Student: The target is a type VI secretion-associated protein from Acetobacter.

Target sequence: MIAPYVGYYGKLPSRGDFLRGGLPDDMNDRLHDWITHQIAGSRERLGDAFEEVWHAAPFWHFTITSGRLSPNCAVTGVWAPSVDKVGRCFPFVLAIVHDPRDVLYRALAPFSDVVRDAIASGKDPDVVDQEITRLCGYPWPSAPPERDIWWLETHSGPQVTLRCALPVDQAFDWLLTTPDRGRGS

Starting binder: SDEALLAKAQAFLDFIKDYDEVTEEQIQYALQMIEEYAEENGEEPSEEFKEIVEETKEVIEER

Backbone model:
Amino acid sequence: MIAPYVGYYGKLPSRGDFLRGGLPDDMNDRLHDWITHQIAGSRERLGDAFEEVWHAAPFWHFTITSGRLSPNCAVTGVWAPSVDKVGRCFPFVLAIVHDPRDVLYRALAPFSDVVRDAIASGKDPDVVDQEITRLCGYPWPSAPPERDIWWLETHSGPQVTLRCALPVDQAFDWLLTTPDRGRGS
Amino acid sequence: SDEALLAKAQAFLDFIKDYDEVTEEQIQYALQMIEEYAEENGEEPSEEFKEIVEETKEVIEER
């Protein structure tokens, strides 16, 4: 049994470079390789619409237990479409690495709020680090799902899910294009 | 924009053709949201959009 820890990989609007914090190097590499391949594919498939689709894309939560990101641990996290300082599209992924027998279901909402604020308000990664430290001082709430699954962070209607470890091709495009009812006019 | 709306509809169609693990309820909800989004923009949907929606409905019936 390991103690859970929180880290991140990706981009925030406050910086021009890839941001890494608290995750093992091999996990950062797996995320990078997967994300870059899928974004390239999505740009080809979505064409001129890609940028608008990306900027409107929803946040997701995920739990991956199959070893795709960590051979020995479960990874439960937040996927957030983001940009860097010059507007290049890349996600910001916040991940909790934990024992697959431990249960962290719905622990993610406060972390999603931190990520959303950092993206929307242009917060520096140091602010993200401070908020992670603060949130890890609180009790860990209820269980995550037993298998690889992604679900929308939000809102009204039936919960939208995708049973997949790391989505590719059409499933990756679905992460970007899923309708988000909470985006009312 | 109309281009983003078309891209979303086409991506959804392509997704459900190949992906069995999405439930019927989720598919119907997603289609309803796509149609509602088009109506909320206050413009008549293009013929391309209508064709994609019709094909999506046919795929749903075959599942």
């Amino acid at each position: 049994m390991i103690a859970p820890y929180v880290g991140y990989y990706g981009k925030l609007p406050s910086r021009g470079d890839f941001l890494r914090g608290g995750l093992p190097d091999d996990m950062n590499d797996r995320l990078h390789d997967w994300i870059t391949h899928q974004i390239a594919g999505s740009r080809e498939r979505l064409g001129d619409a890609f940028e608008e689709v990306w900027h409107a894309a929803p946040f997701w939560h995920f739990t991956i237990t199959s070893g795709r990101l960590s051979p020995n641990c479960a990874v439960t996290g937040v996927w957030a479409p983001s940009v860097d300082k010059v507007g290049r599209c890349f996600p910001f992924v916040l991940a909790i690495v934990h024992d697959p027998r431990d249960v962290l279901y719905r622990a993610l909402a406060p972390f999603s709020d931190v990520v959303r604020d950092a993206i929307a308000s242009g917060k520096d990664p140091d602010v993200v680090d401070q908020e992670i430290t603060r949130l890890c001082g609180y009790p860990w709430p209820s269980a995550p799902p037993e298998r690889d699954i992604w679900w929308l962070e939000t809102h009204s209607g039936p919960q939208v899910t995708l049973r997949c470890a790391l989505p590719v091709d059409q499933a990756f495009d679905w992460l970007l294009t899923t309708p988000d009812r909470g985006r009312g006019s | 924009s109309d281009e983003a709306l078309l891209a979303k509809a086409q991506a959804f169609l392509d997704f459900i053709k190949d992906y069995d693990e999405v439930t019927e309820e989720q598919i119907q909800y997603a289609l309803q949201m796509i149609e509602e989004y088009a109506e909320e923009n206050g413009e008549e949907p293009s013929e391309e959009f209508k064709e994609i929606v019709e094909e999506t409905k046919e795929v749903i019936e075959e599942r």

Tutor: Every effect here is judged from how the interface rates in a predicted structure, so structures and outcomes are computed, not measured.

Student: What does Ala7→Glu/Asp14→Glu do to the binder?

Tutor: Ala7 grazes the target's Leu46, Ala49 and Val53, and Asp14 grazes its Gln170. The variant is predicted to bind far more weakly, with no reliable placement. A charge may suit that nonpolar patch poorly, though neither mutation is isolated.

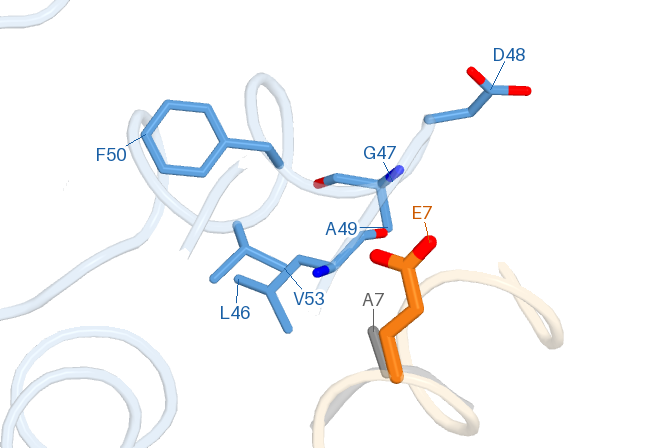
Ala7→Glu overlaid on the earlier pose near Leu46, Ala49 and Val53, with the old side chain gray, the new orange and target residues blue. Throughout, dashed lines are the polar contacts of just the one model drawn; the text goes by what most predictions agree on, which may be fewer bonds.

Student: And Phe15→Val/Gln32→Asn?

Tutor: Phe15 nestles among the target's Leu162, Gln170, Ala171 and Trp174, while Gln32 brushes its Arg181. This pair underperforms in silico, and its pose is uncertain. Valine may be too small to replace the ring.

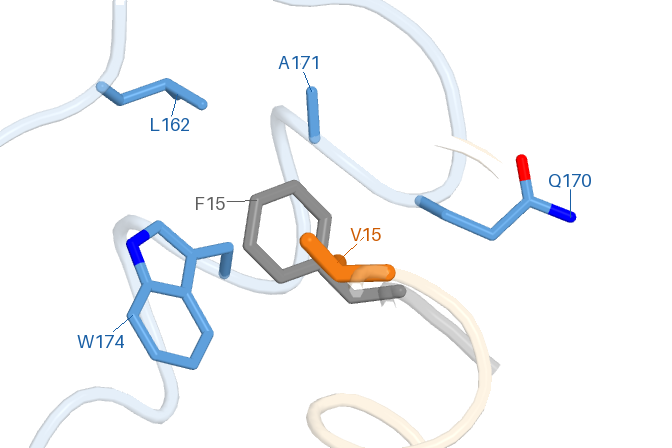
Phe15→Val beside target Leu162, Gln170, Ala171 and Trp174.

Student: What about Phe12→Trp/Tyr19→Val/Glu21→Tyr?

Tutor: Phe12 rests on target Trp174, and Glu21 on target Arg163. Tyr19 contacts the target's Leu162 and Ala171 and hydrogen-bonds to its Arg163 backbone. The variant comes out far behind in the prediction. Without a dependable pose, the cause stays open.

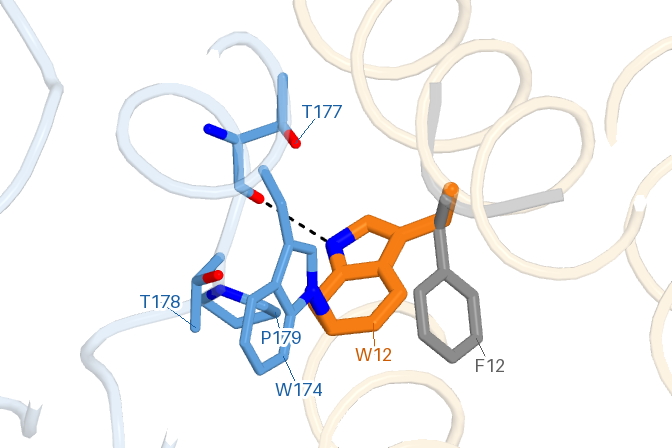
Phe12→Trp near target Trp174, Thr177 and Pro179.

Student: How does Tyr19→Met/Met33→Ile fare?

Tutor: Tyr19 has those same partners, and Met33 lies along the target's Pro179, Asp180 and Arg181. Predicted affinity is essentially unchanged, so the starting design remains the incumbent. Met19 makes no lasting contact, while Ile33 keeps Pro179 and Arg181, suggesting that the lost contacts are dispensable here.

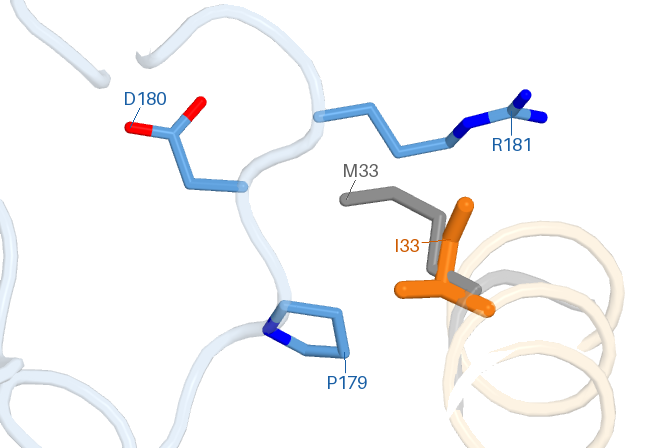
Met33→Ile beside target Pro179, Asp180 and Arg181.

Student: What happens with Glu3→Lys?

Tutor: Glu3, in the binder's first helix, sits near the target's Asp48, also negative. The mutation is expected to enhance affinity and joins the incumbent. Lys3 lies against Asp48 and forms a salt bridge, probably turning repulsion into attraction.

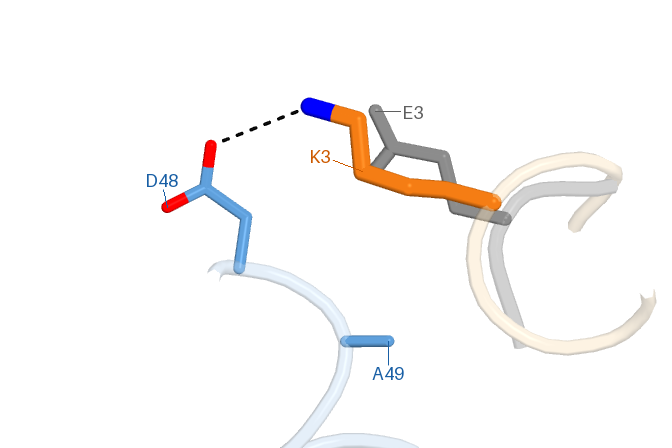
Glu3→Lys near target Asp48 and Ala49.

Student: And Ser1→Trp?

Tutor: Ser1 hydrogen-bonds to target Glu52 through both backbone and side chain. The variant is predicted to bind more weakly than the incumbent. Trp1 finds no consistent partner and the Lys3 salt bridge disappears, losses that apparently outweigh a new contact between binder Tyr37 and target Arg181.

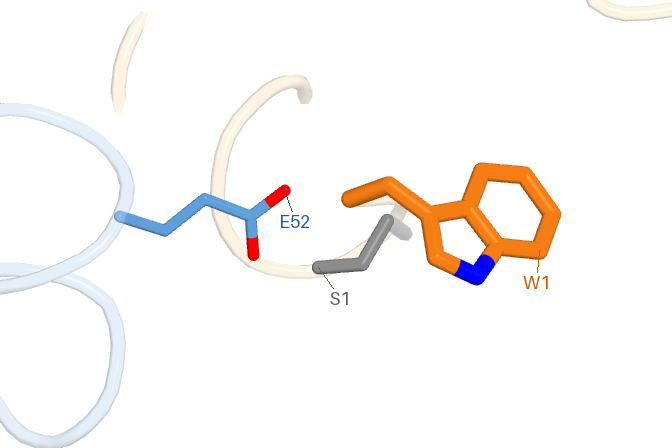
Ser1→Trp near target Glu52.

Student: What about Ser1→Lys/Ala7→Val/Phe15→Gln?

Tutor: Ser1 holds the target's Glu52, Ala7 skims its Leu46 and Ala49, and Phe15 occupies the site beside its Trp174. The trio is expected to reduce affinity sharply, and no convincing pose emerges. Losing the ring is a plausible cause, but the other mutations could contribute.

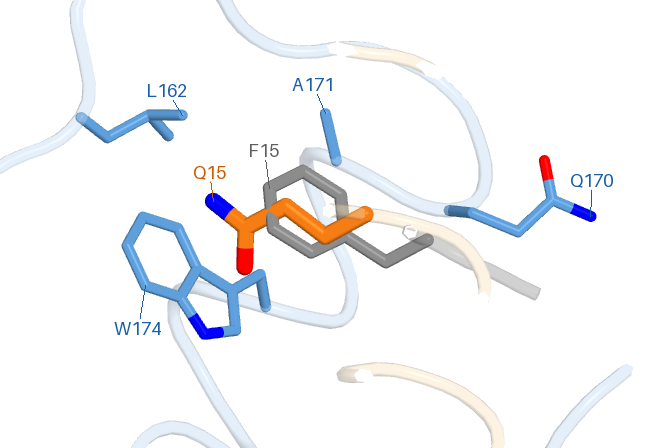
Phe15→Gln beside target Leu162, Gln170, Ala171 and Trp174.

Student: How about Tyr19→Leu?

Tutor: In the incumbent, this loop tyrosine only brushes target Ala171. Leucine comes out behind in the prediction. It has no persistent contact, and binder Lys3 no longer lies against target Asp48. Methionine also lost contact without an overall penalty, so the contacts don't fully explain this.

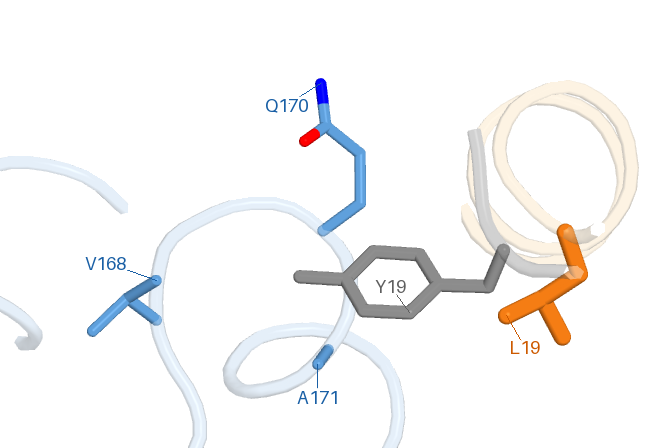
Tyr19→Leu near target Val168, Gln170 and Ala171.

Student: And Phe12→Tyr/Glu40→Pro?

Tutor: Phe12 leans on the target's Trp174, and Glu40 forms a salt bridge with its Arg181. The variant underperforms in silico. Tyr12 keeps Trp174 and binder Tyr37 gains target Pro179, but the bridge goes. That loss, or proline disturbing the second helix, could be responsible.

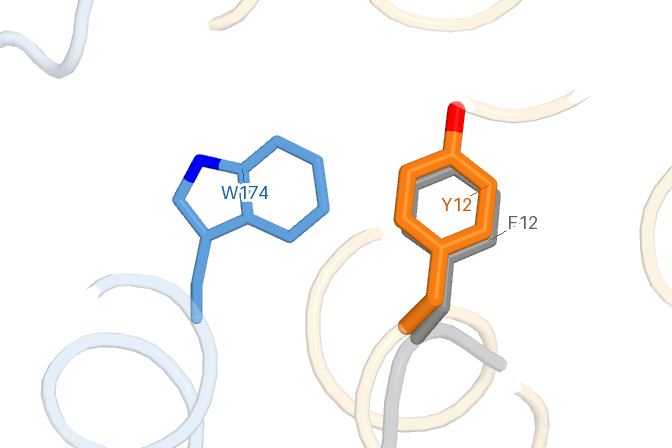
Phe12→Tyr beside target Trp174.

Student: What does Met33→Ala do?

Tutor: Met33 covers the target's Pro179 and Arg181. The prediction is about level, and the incumbent stays. Alanine still reaches both, and the binder's Tyr29 and Ile34 pick up Arg181 and Pro179 respectively, though Lys3's packing and Glu40's bridge are lost. A long side chain seems unnecessary here.

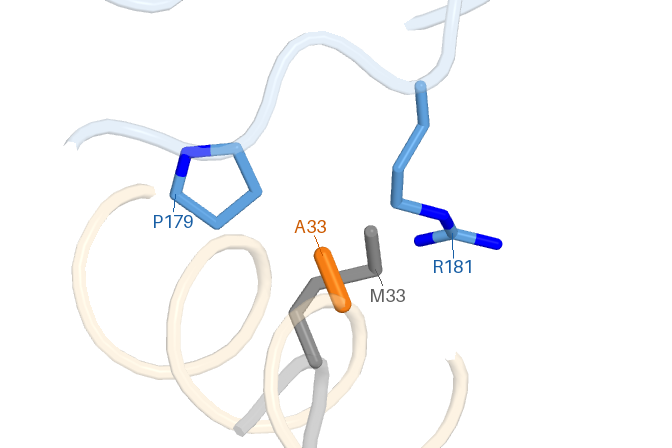
Met33→Ala beside target Pro179 and Arg181.

Student: And Phe15→Asn?

Tutor: The ring sits among the target's Leu162, Gln170, Ala171 and Trp174. Asparagine is expected to reduce affinity greatly, leaving the binder without a trustworthy pose. This lone mutation suggests that a small polar group cannot serve that largely hydrophobic site.

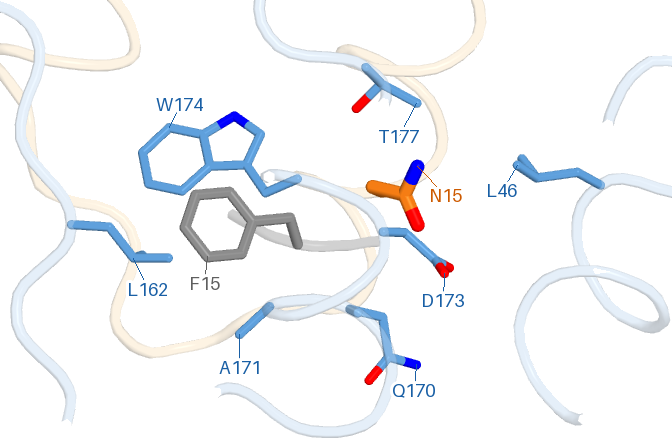
Phe15→Asn amid target Leu162, Gln170, Ala171 and Trp174.

Student: What about Phe12→Gln/Tyr29→Leu/Ile34→Leu?

Tutor: Phe12 touches the target's Trp174 and Tyr29 its Val160, while Ile34 has no regular partner. This variant outperforms in silico and becomes the incumbent. Gln12 retains Trp174, Leu29 reaches both Pro158 and Val160, and Leu34 grazes Thr177 and Pro179, although binder Met33 loses target Arg181. The leucines may fit these nonpolar surfaces better, but credit cannot be divided.

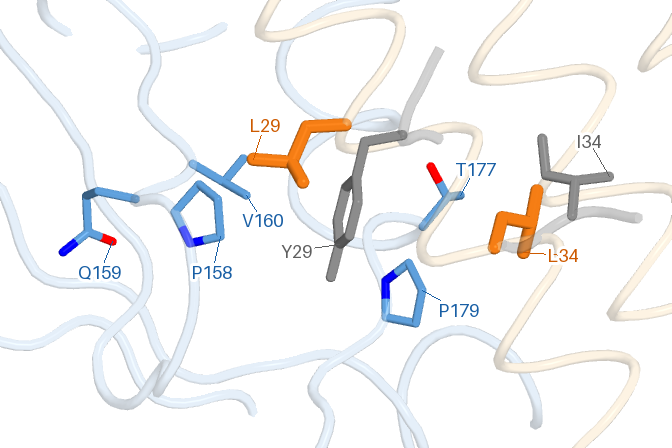
Tyr29→Leu/Ile34→Leu near target Pro158, Val160, Thr177 and Pro179.

Student: How does Lys3→Glu/Leu29→Glu/Leu34→Ile fare?

Tutor: Lys3 bridges to the target's Asp48 and touches its Ala49, and the leucines have the contacts just described. Weaker binding is predicted. Glu3 again faces a like charge, and Ile34 loses contact. Glu29 trades Pro158 and Val160 for a salt bridge with target Arg181, which apparently cannot offset the losses.

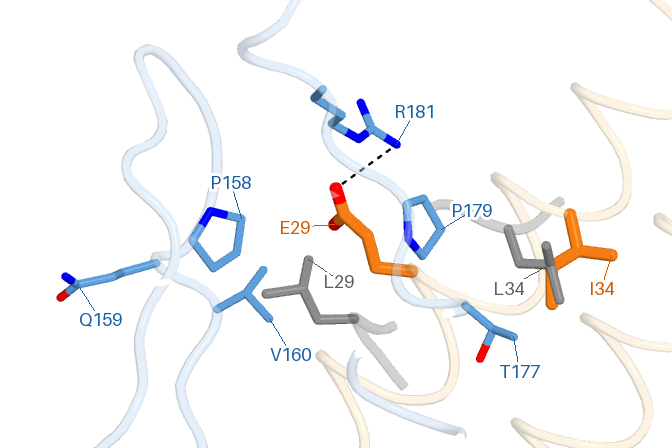
Leu29→Glu/Leu34→Ile near target Pro158, Val160, Pro179 and Arg181.

Student: And Ala4→Gln/Ala7→Leu/Lys8→Leu?

Tutor: Ala4 meets the target's Glu52, Ala7 skims its Leu46, Ala49 and Val53, and Lys8 lies across its Val53 and Thr177. The variant falls far behind in the prediction, with no credible placement. Larger side chains at 4 and 7 might crowd the target, though losing Lys8 could also matter.

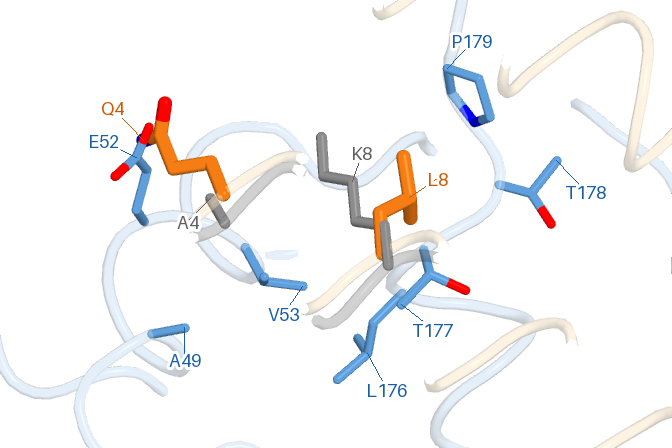
Lys8→Leu/Ala4→Gln overlaid on the earlier pose near target Glu52, Val53 and Thr177.

Student: What about Phe15→His?

Tutor: Phe15 still contacts the target's Leu162, Gln170, Ala171 and Trp174. Histidine is predicted to bind much more weakly. It keeps only Ala171 and Trp174, and binder Leu29 loses target Val160. Aromaticity alone seems insufficient, with size and hydrophobicity probably mattering too.

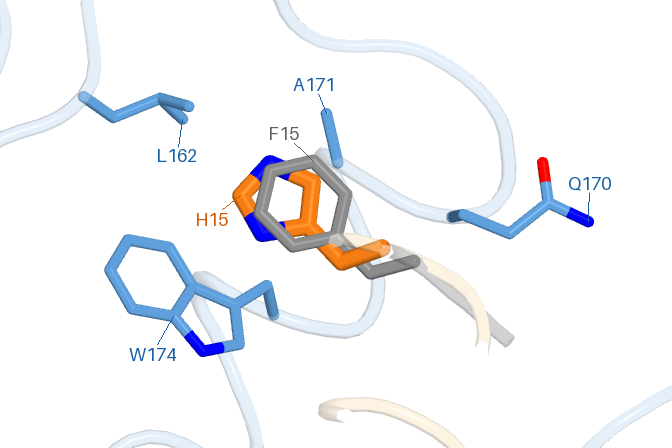
Phe15→His beside target Leu162, Gln170, Ala171 and Trp174.

Student: And Gln26→Arg?

Tutor: Gln26 lies against the target's Val160 and Thr161, hydrogen-bonding to the Thr161 backbone. The mutation is expected to reduce affinity. Arginine merely brushes Thr161, so glutamine's shorter amide side chain likely suits this strand better.

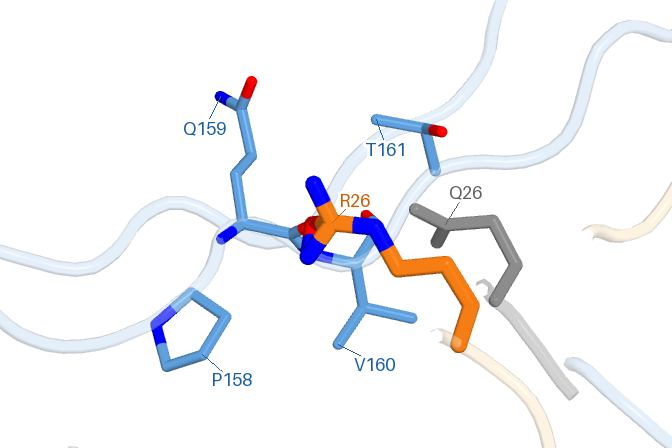
Gln26→Arg near target Val160 and Thr161.

Student: What does Ile16→Val/Met33→Ile do?

Tutor: Ile16 has no stable contact with the target, and Met33 rests on its Pro179. The pair is predicted to bind more tightly and is kept. Val16 stays out of contact and Ile33 retains Pro179. Elsewhere, binder Asp18 meets target Gln170, and binder Tyr37 hydrogen-bonds to the target's Thr177 backbone. The helices may settle differently, but neither mutation is isolated.

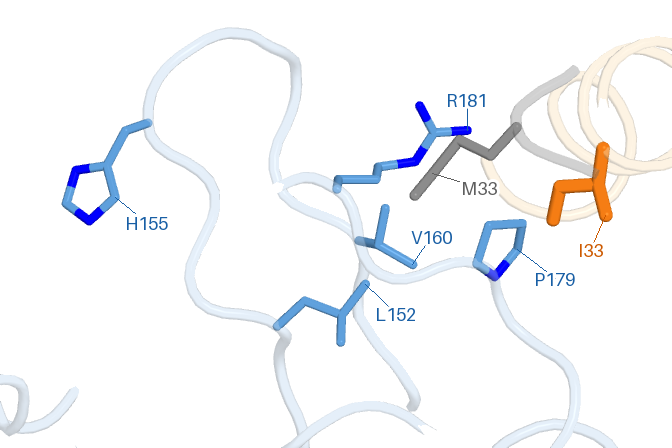
Met33→Ile near target Val160, Pro179 and Arg181.

Student: Which design is best overall?

Tutor: That last variant, which comes out far ahead of the start in the prediction and has a confidently modelled interface. It carries Glu3→Lys/Phe12→Gln/Ile16→Val/Tyr29→Leu/Met33→Ile/Ile34→Leu.

Final binder: SDKALLAKAQAQLDFVKDYDEVTEEQIQLALQILEEYAEENGEEPSEEFKEIVEETKEVIEER

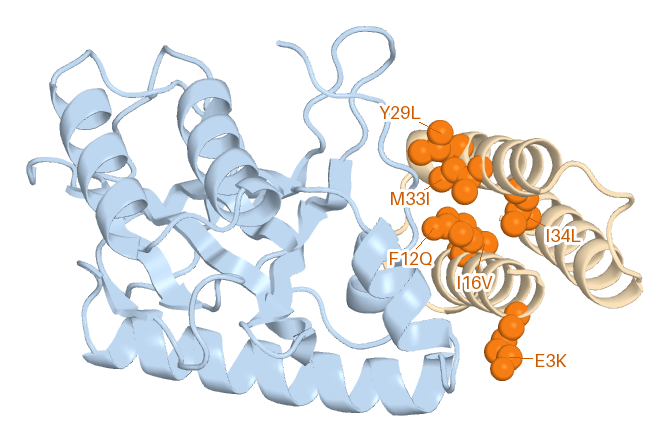
The final complex, with the target pale blue, the binder pale orange and side chains differing from the start as orange spheres.

Student: So what does this target want from a binder?

Tutor: The predictions favor phenylalanine at binder position 15, against the target's Leu162, Ala171 and Trp174. They also favor lysine at 3 opposite target Asp48, serine at 1 for target Glu52, and glutamine at 26 for the target's Thr161 backbone.

With less certainty, they support binder Gln12, which ends up hydrogen-bonding to target Trp174 and Thr177, and leucines at 29 and 34. Position 33, over target Pro179, tolerates several nonpolar sizes. The binder's Glu36 and Tyr37 complete the interface at target Arg181 and Thr177.

They disfavor smaller or polar residues at 15, negative charge at 3, tryptophan at 1, leucine at 19 and arginine at 26. Enlarging Ala4 or Ala7 and putting proline in the second helix also look risky, although those mutations appear only in combinations.